User: The target is a metazoan DDE Tnp4 domain-containing protein: MMFFLRVRLSYGIEDLAFRFGVSKGQVSKHFHNVLDIVYVKTKPLIKWPDRDVLRLTMPTSFRKFFKKCAVIIDCSEVFVERPSDLMARAQVWSNYKHHSTIKFLIGITPQGTISYISKCAGGRISDKEIVEQSSLVNYLLPGDVILADRGFTCQDHVGMYMAEIKMPPFTKGKKQLEKYDVDWSRELSLVRVNVERVIGVLKQKYTILQNILPVQYCEASTCGDTNVTVIDKIVHACCALVNLCPSIVSQD

The starting design is a 65-residue minibinder: MKKSLKEEYEEAMRLAEKIIRRYAEEKGISEKDFSEDEKEAIAAIILLSGADPEEIEPKAKFILQ

Backbone model:
Amino acid sequence: MMFFLRVRLSYGIEDLAFRFGVSKGQVSKHFHNVLDIVYVKTKPLIKWPDRDVLRLTMPTSFRKFFKKCAVIIDCSEVFVERPSDLMARAQVWSNYKHHSTIKFLIGITPQGTISYISKCAGGRISDKEIVEQSSLVNYLLPGDVILADRGFTCQDHVGMYMAEIKMPPFTKGKKQLEKYDVDWSRELSLVRVNVERVIGVLKQKYTILQNILPVQYCEASTCGDTNVTVIDKIVHACCALVNLCPSIVSQD
Amino acid sequence: MKKSLKEEYEEAMRLAEKIIRRYAEEKGISEKDFSEDEKEAIAAIILLSGADPEEIEPKAKFILQ
């Protein structure tokens, strides 16, 4: 029960310790143990779909301009405690130094399922940089299209994989867009609402993602051969759980 | 209608135990091979997913693999 209360309702470790009559250390240990199991068990729910299945089941809203869309991407942020001088010096804060947030890349299918989640990075990372450091491009096939917001200026990097990234057109310095570009931009804005809606549901259902998390959750695991942090496990597990929820994106 | 959060959690725990028992029987393994933390993880997945109880069991069986 402690794990559920922490994820769904953002209960603090001290509050859980008081409520359950156990030490803070016991609460933290229990949370990590259950999180590790949930992370492993839900990991298969984040899956890059077959391109033929994506295209066969393409929603009507994507068929006019976005027939080759493999993923819609955006970033989201989670708050973390600023490290104390005693805790943060070099090692605990090495990946998130001077940041009050961490950032992750989320990818959804046109059908509204979460198909990709990056490892978390310091909140100052640009949208371009998080894509370039991520494994997202490893899933792309030649001719795949990524739909993104204006900040994702990684066309050269994505192009190395014979794929495309498409963003809203930049209108500054031009008097008018042509009718095709206006129609295309409007349709892009409509389909991108879906990724914003998914992020909204993610944070509404799993209110731990709206809380200020302990800085210790930014520490990389040194056990085994994984670089997965506690925050990475929380974010990935919550995203996987969203995929178990009823569809939140219109299918037409 | 007005189930307490504790009652919902206890229901999720009973569902998790049922799912584990069925899975163990299907695979010819002991349900004693599942830790209390594994049972709580499955109950947490059930409760956090927010799907109808009738839709949960098929999804939970999938993740037990």
């Amino acid at each position: 029960m402690m794990f559920f209360l922490r994820v769904r309702l953002s209960y603090g470790i001290e509050d859980l310790a008081f409520r359950f009559g156990v030490s803070k250390g016991q609460v933290s240990k229990h949370f990590h143990n259950v999180l590790d199991i949930v992370y492993v068990k839900t990991k298969p729910l984040i899956k890059w779909p077959d391109r033929d299945v994506l295209r066969l089941t393409m929603p009507t809203s994507f068929r006019k301009f976005f027939k080759k869309c493999a993923v819609i991407i955006d970033c989201s942020e989670v708050f973390v405690e600023r490290p104390s001088d005693l805790m943060a010096r070099a090692q605990v804060w090495s990946n998130y130094k001077h940041h009050s947030t961490i950032k992750f890349l989320i990818g959804i299918t046109p059908q509204g399922t979460i198909s990709y989640i990056s490892k978390c990075a310091g909140g100052r990372i640009s949208d371009k940089e998080i894509v370039e450091q991520s494994s997202l491009v490893n899933y792309l096939l030649p001719g795949d299209v990524i739909l993104a917001d204006r900040g994702f200026t990684c066309q050269d990097h994505v192009g190395m994989y014979m794929a495309e990234i498409k963003m809203p057109p930049f209108t500054k310095g031009k008097k008018q867009l042509e009718k095709y570009d206006v129609d295309w931009s409007r349709e892009l804005s409509l389909v991108r609402v879906n990724v914003e809606r998914v992020i909204g549901v993610l944070k509404q259902k799993y209110t731990i993602l709206q809380n200020i998390l302990p800085v210790q959750y930014c520490e990389a695991s040194t056990c085994g051969d994984t670089n997965v942090t506690v925050i990475d496990k929380i974010v990935h597990a919550c995203c996987a759980l969203v995929n178990l929820c009823p569809s939140i994106v219109s299918q037409d | 209608m007005k189930k307490s959060l504790k009652e919902e959690y206890e229901e999720a725990m009973r569902l998790a135990e049922k799912i584990i028992r069925r899975y163990a029987e299907e695979k010819g393994i002991s349900e004693k091979d599942f830790s209390e933390d594994e049972k709580e993880a499955i109950a947490a997945i059930i409760l956090l997913s927010g799907a109808d109880p009738e839709e949960i069991e098929p999804k939970a069986k999938f993740i037990l693999q």

Where do they meet?

Reply: All structures and binding outcomes here come from computation rather than measurement. The site is mostly helical, bringing together target residues Met1 to Leu9, His30 to Leu45, and the region around Tyr206, Leu241 and Leu244. The binder's second helix supplies most contacts, helped by its first and third.

User: What happens with alanine in place of the binder's Leu5, histidine in place of Asp37, and isoleucine in place of both Glu40 and Leu48?

Reply: This step comes out far behind the start in the prediction. Originally, binder Leu48 nestles among target Phe3, Phe4, Val7, Arg8, Tyr206 and Leu241, while binder Glu40 hydrogen-bonds to target His30. The variant cannot be placed reliably, leaving the cause unclear.

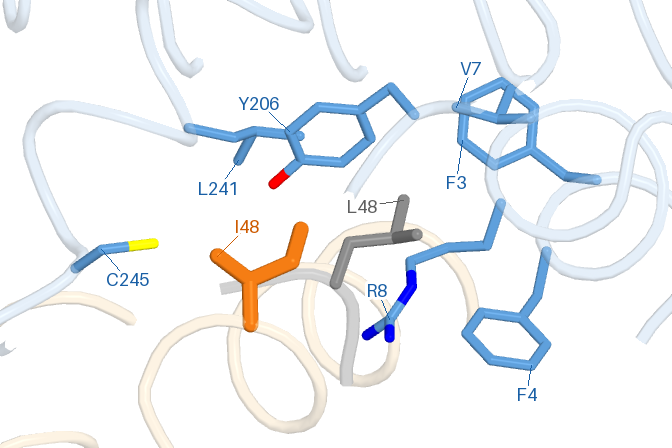
Isoleucine (orange) in place of Leu48 (gray), with target residues including Phe4, Tyr206 and Leu241 in blue. Each close-up shows one of several predicted models, with close polar atoms joined by dashes; some don't hold up in repeat predictions, and the text doesn't count them.

User: And serine in place of Ala41 and Ala51, with leucine in place of Ser49?

Reply: They are predicted to destabilize the complex greatly, and no dependable binding arrangement emerges. The second helix's Ala41 and Ser49 rest against target Ile37 and Leu244 respectively, so larger side chains may crowd that face.

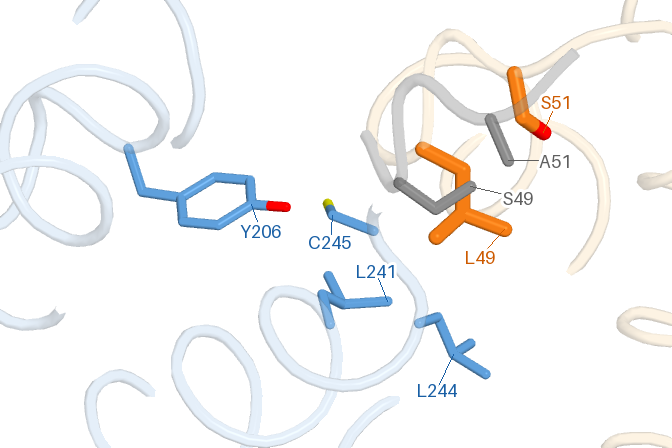
Leucine in place of Ser49 and serine in place of Ala51, with target Leu241 and Leu244.

User: What about glutamate in place of Asp33, methionine in place of Ala51, arginine in place of Lys59 and leucine in place of Ile63?

Reply: This comes out ahead in the prediction and becomes the working design. The loop methionine packs against target Leu244, which alanine only grazed, plausibly burying more hydrophobic surface. The arginine keeps lysine's contact there. Binder position 63 trades packing against target Leu45 for a backbone hydrogen bond to target Lys41, while position 33 has no lasting contact. Individual contributions are unresolved.

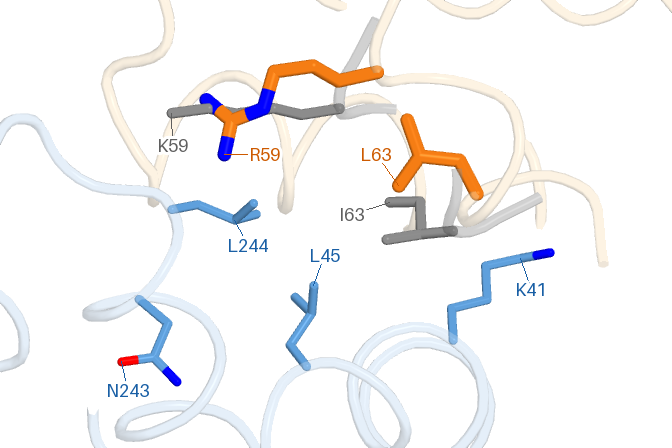
Leucine in place of Ile63 and arginine in place of Lys59, with target Lys41, Leu45 and Leu244.

User: Arginine in place of Lys6, histidine in place of Tyr9, methionine in place of Ile45 and tyrosine in place of Phe62?

Reply: The prediction puts this behind the working design. Binder Ile45 spans target Val38, Lys41, Thr42 and Leu241, whereas methionine retains only Leu241, suggesting that the branched shape fits better. The histidine preserves tyrosine's contacts with target Met1.

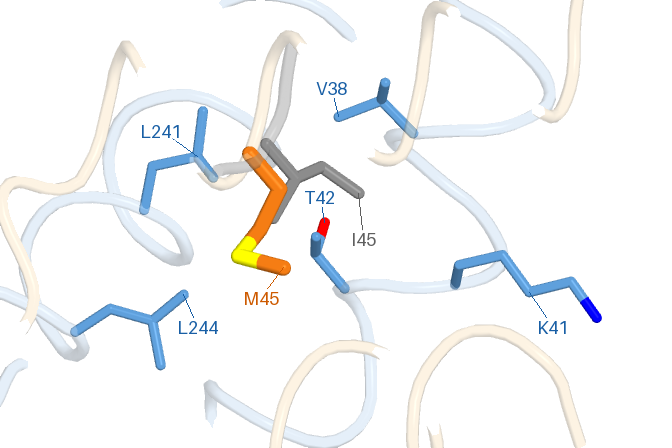
Methionine in place of Ile45, with target Val38, Thr42 and Leu241.

User: How about glutamine in place of Glu38, tryptophan in place of Glu40 and glutamate in place of Ala44?

Reply: Strong destabilization is predicted. Binder position 38 loses its salt bridge to target Lys41, and position 40 its hydrogen bonds to target Met1 and His30. The new glutamate bonds to the target backbone at Met1 and Phe4, apparently without compensating.

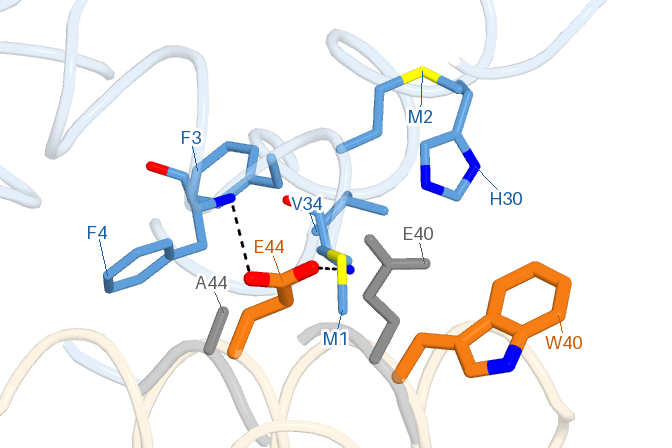
Glutamate in place of Ala44 and tryptophan in place of Glu40, with target Met1, Phe4 and His30.

User: Tyrosine in place of Glu40, tryptophan in place of Ala41 and Ile42, and valine in place of Leu48?

Reply: These come out far behind in the prediction, with no trustworthy placement. The large rings may overcrowd the face meeting target Val34, Ile37 and Lys41, and valine may be too short for leucine's pocket.

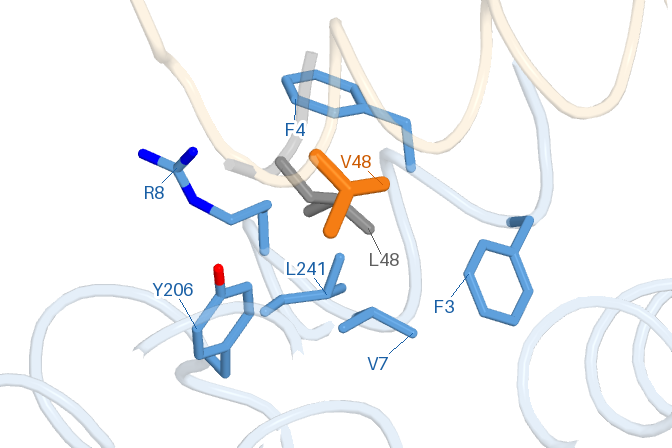
Valine in place of Leu48, with target Val7, Tyr206 and Leu241.

User: What of proline in place of Leu5, leucine in place of Ile19 and valine in place of Leu47?

Reply: Together they are predicted to stabilize the complex, and all join the working design. The proline, in the first helix, keeps contact with target Phe4 and adds target Leu9. The valine also holds Phe4 and gains a backbone hydrogen bond to target Arg8. Binder Glu8 now forms a salt bridge with that arginine, and binder Lys6 meets target Met1. The first helix may be settling closer, though its Leu19 makes no consistent contact.

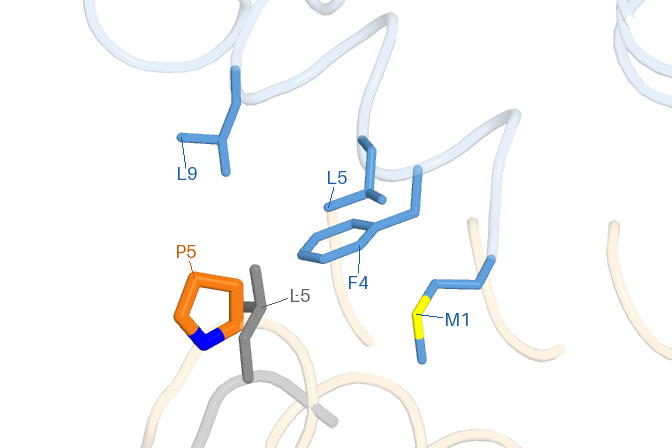
Proline in place of the binder's Leu5, with target Met1, Phe4 and Leu9.

User: Asparagine in place of Pro5, tryptophan in place of Tyr9 and alanine in place of Glu40?

Reply: The prediction is about level, so the working design stays. Asparagine and tryptophan both retain contact with target Phe4, but alanine gives up glutamate's hydrogen bonds to target His30 and the backbone of target Met1, Met2 and Phe3. The contacts do not explain why the step costs so little.

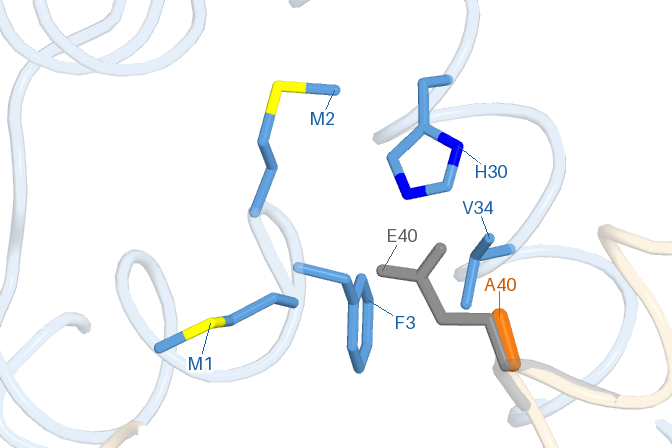
Alanine in place of Glu40, with target Met1, Met2, Phe3 and His30.

User: Glutamate in place of Lys6, histidine in place of Ile45, leucine in place of Phe62 and methionine in place of Leu64?

Reply: This set is predicted to destabilize the complex severely. Histidine only skims the largely hydrophobic patch that isoleucine covered, perhaps being too polar and flat. Binder position 62 leaves target Leu45, and the salt bridges to target Arg8 and Lys41 vanish, although the new glutamate pairs with target Arg19.

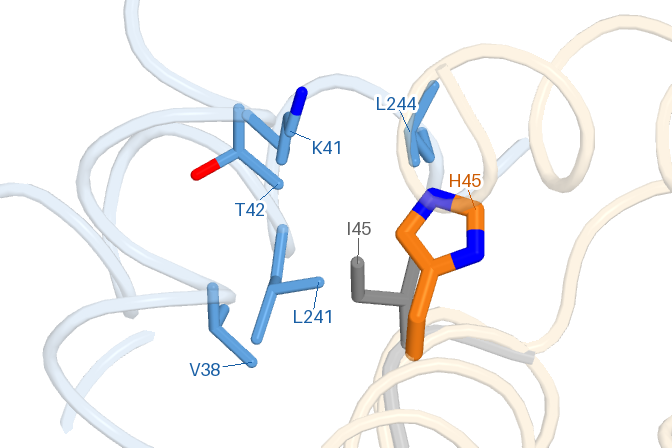
Histidine in place of Ile45, with target Val38, Thr42 and Leu241.

User: And proline in place of Glu40, asparagine in place of Ala41 and phenylalanine in place of Leu63?

Reply: They fall far behind in the prediction, leaving the binder's position uncertain. Proline cannot supply glutamate's hydrogen bonds and may distort the second helix, while asparagine may fit poorly against hydrophobic target Ile37.

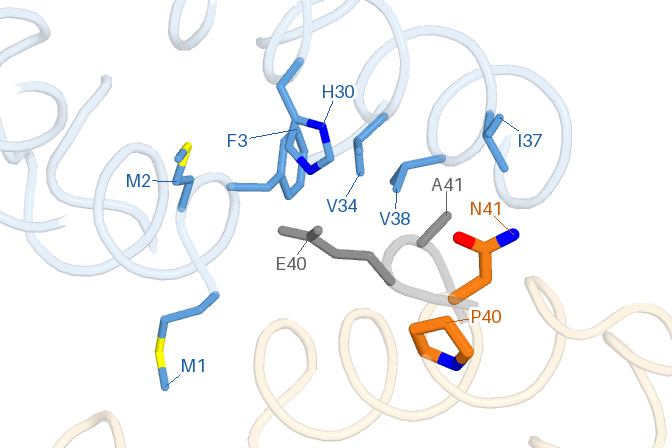
Proline in place of Glu40 and asparagine in place of Ala41, with target His30 and Ile37.

User: Tryptophan in place of Glu8, tyrosine in place of Glu40, methionine in place of Leu48 and glutamate in place of Arg59?

Reply: A large destabilization is predicted. Methionine still occupies leucine's pocket, so the cost may lie elsewhere. Tryptophan forfeits the salt bridge to target Arg8, tyrosine leans on target His30 without glutamate's hydrogen bonds, and binder positions 51 and 59 stop packing against target Leu244.

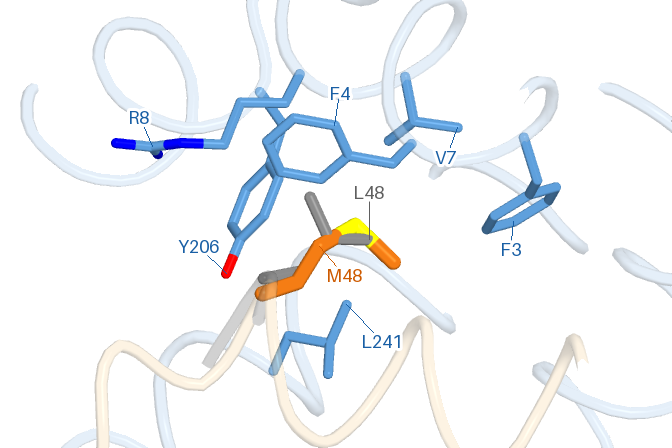
Methionine in place of Leu48, with target Phe3, Phe4 and Tyr206.

User: Serine in place of Asp37, glutamine in place of Glu38, tyrosine in place of Glu40 and tryptophan in place of Ala41?

Reply: The variant comes out far behind in the prediction and has no reliable docking. It removes acidic groups that bond to target His30, Asn33 and Lys41, and adds bulk facing target Ile37. Either could be responsible.

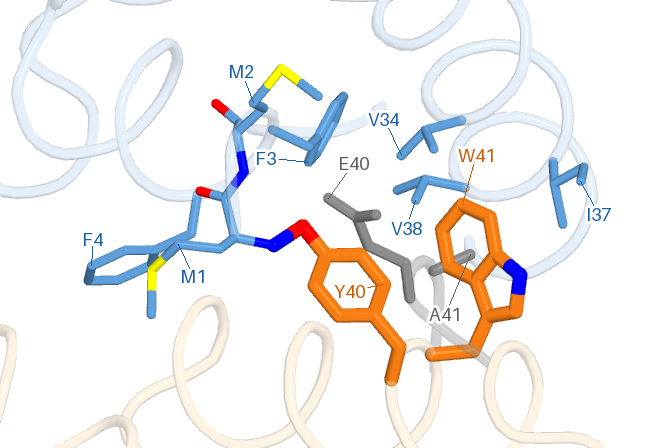
Tyrosine in place of Glu40 and tryptophan in place of Ala41, with target Phe3, Val34 and Ile37.

User: Lysine in place of Asp37, phenylalanine in place of Leu48, isoleucine in place of Met51 and aspartate in place of Leu64?

Reply: These are predicted to destabilize the complex sharply, and their contacts cannot be trusted. Phenylalanine may be too broad for the pocket by target Tyr206, and lysine probably cannot reproduce aspartate's hydrogen bonds to target His30 and Asn33.

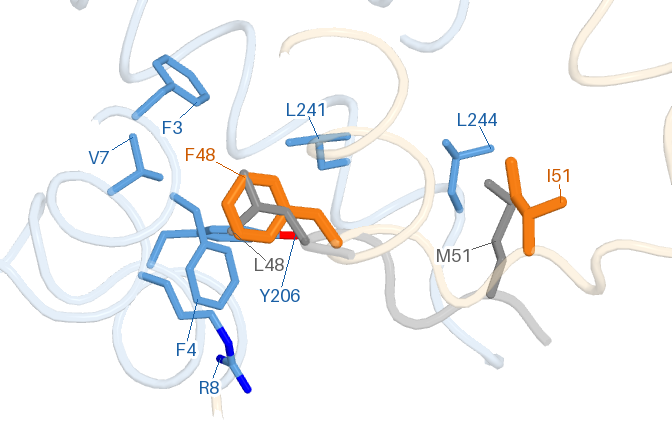
Phenylalanine in place of Leu48 and isoleucine in place of Met51, with target Tyr206, Leu241 and Leu244.

User: How about tyrosine in place of Glu38, with aspartate in place of Arg59 and Leu64?

Reply: That step comes out behind in the prediction. Tyrosine still lies against target Ile37 but cannot form the salt bridge to target Lys41. The third helix loses its packing against target Leu244 and Leu45, and new contacts, such as binder Phe62 with target Ile37, seem insufficient.

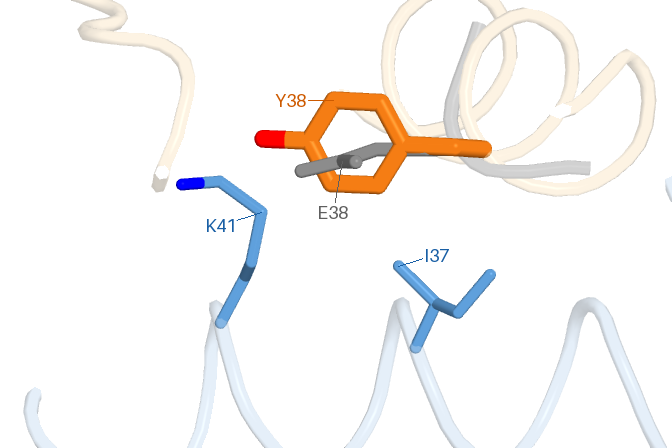
Tyrosine in place of Glu38, with target Ile37 and Lys41.

User: Arginine in place of Glu8, leucine in place of Glu38 and Phe62, and proline in place of Leu48?

Reply: The prediction leaves this far behind. Proline touches target Leu241 and Leu244 but abandons the rest of leucine's pocket and the backbone hydrogen bond to target Tyr206, possibly by disrupting the helix. The glutamates' salt bridges go too.

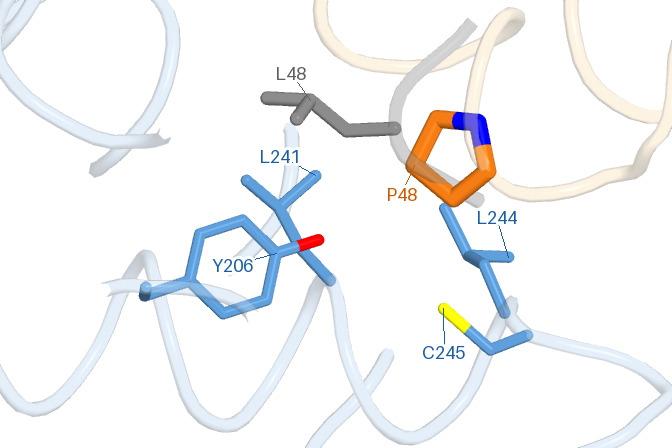
Proline in place of Leu48, with the old binder overlaid on the new pose beside target Tyr206, Leu241 and Leu244.

User: Leucine in place of Val47, alanine in place of Met51 and isoleucine in place of Leu63?

Reply: Restoring these starting residues is predicted to destabilize the complex greatly. Alanine scarcely reaches target Leu244, binder position 47 loses its backbone bond to target Arg8, and binder Pro5 and Lys6 lose their packing. Isoleucine keeps the backbone bond to target Lys41, making the other mutations likelier causes.

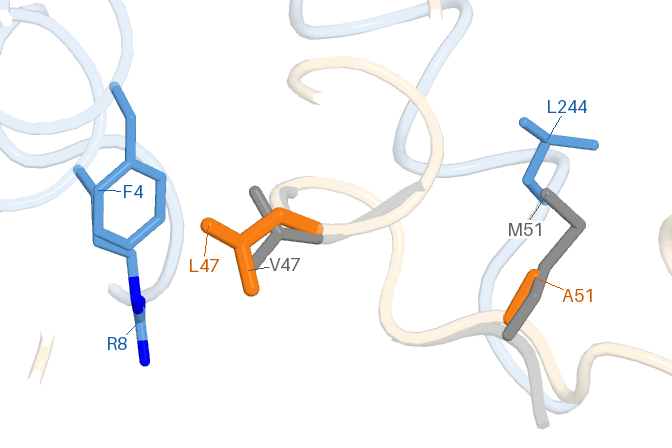
Leucine in place of Val47 and alanine in place of Met51, with target Phe4, Arg8 and Leu244.

User: Asparagine in place of Pro5, isoleucine in place of Glu38 and serine in place of Leu63?

Reply: This lands far behind in the prediction. Target Lys41 loses its salt bridge, backbone hydrogen bond and packing with the binder. Asparagine drops target Leu9, but it also appeared in the level step, so the losses around Lys41 probably matter more.

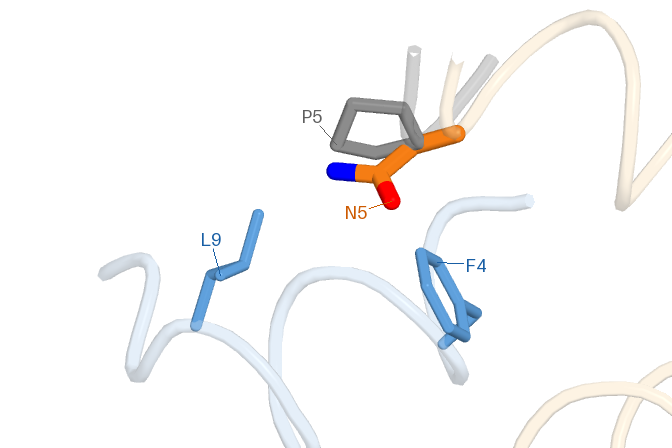
Asparagine in place of Pro5, with target Phe4 and Leu9.

User: Which design is best overall?

Reply: The working design, far ahead of the start in the prediction and with a confidently modelled interface: MKKSPKEEYEEAMRLAEKLIRRYAEEKGISEKEFSEDEKEAIAAIIVLSGMDPEEIEPRAKFLLQ

It carries Pro5, Leu19, Glu33, Val47, Met51, Arg59 and Leu63.

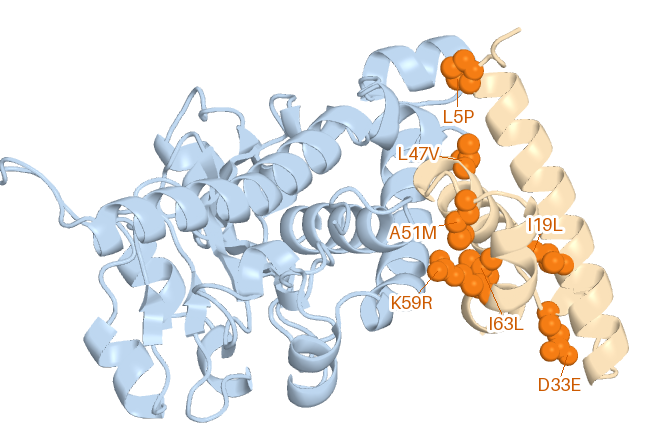
The whole complex, with the target pale blue, the binder pale orange and side chains differing from the start as orange spheres.

User: What does this target want from a binder?

Reply: The predictions favor a closely fitted second helix, with aliphatic Leu48 in the pocket by target Phe4 and Tyr206, branched Ile45 against target Val38 and Leu241, and small Ala41 facing target Ile37. Around it they favor acidic residues: Glu38 for target Lys41, Glu8 for target Arg8, and Asp37 and Glu40 for target His30, although alanine at 40 is tolerated in one combination. At the edges, they favor Pro5 and Val47 against target Phe4, and the long Met51 and Arg59 against target Leu244.

They disfavor bulky residues or proline at binder position 40, anything larger than alanine at 41, replacing Ile45 or Leu48, an acid at 59, and losing the charge at 38. Because the mutations come in groups, each preference remains an inference.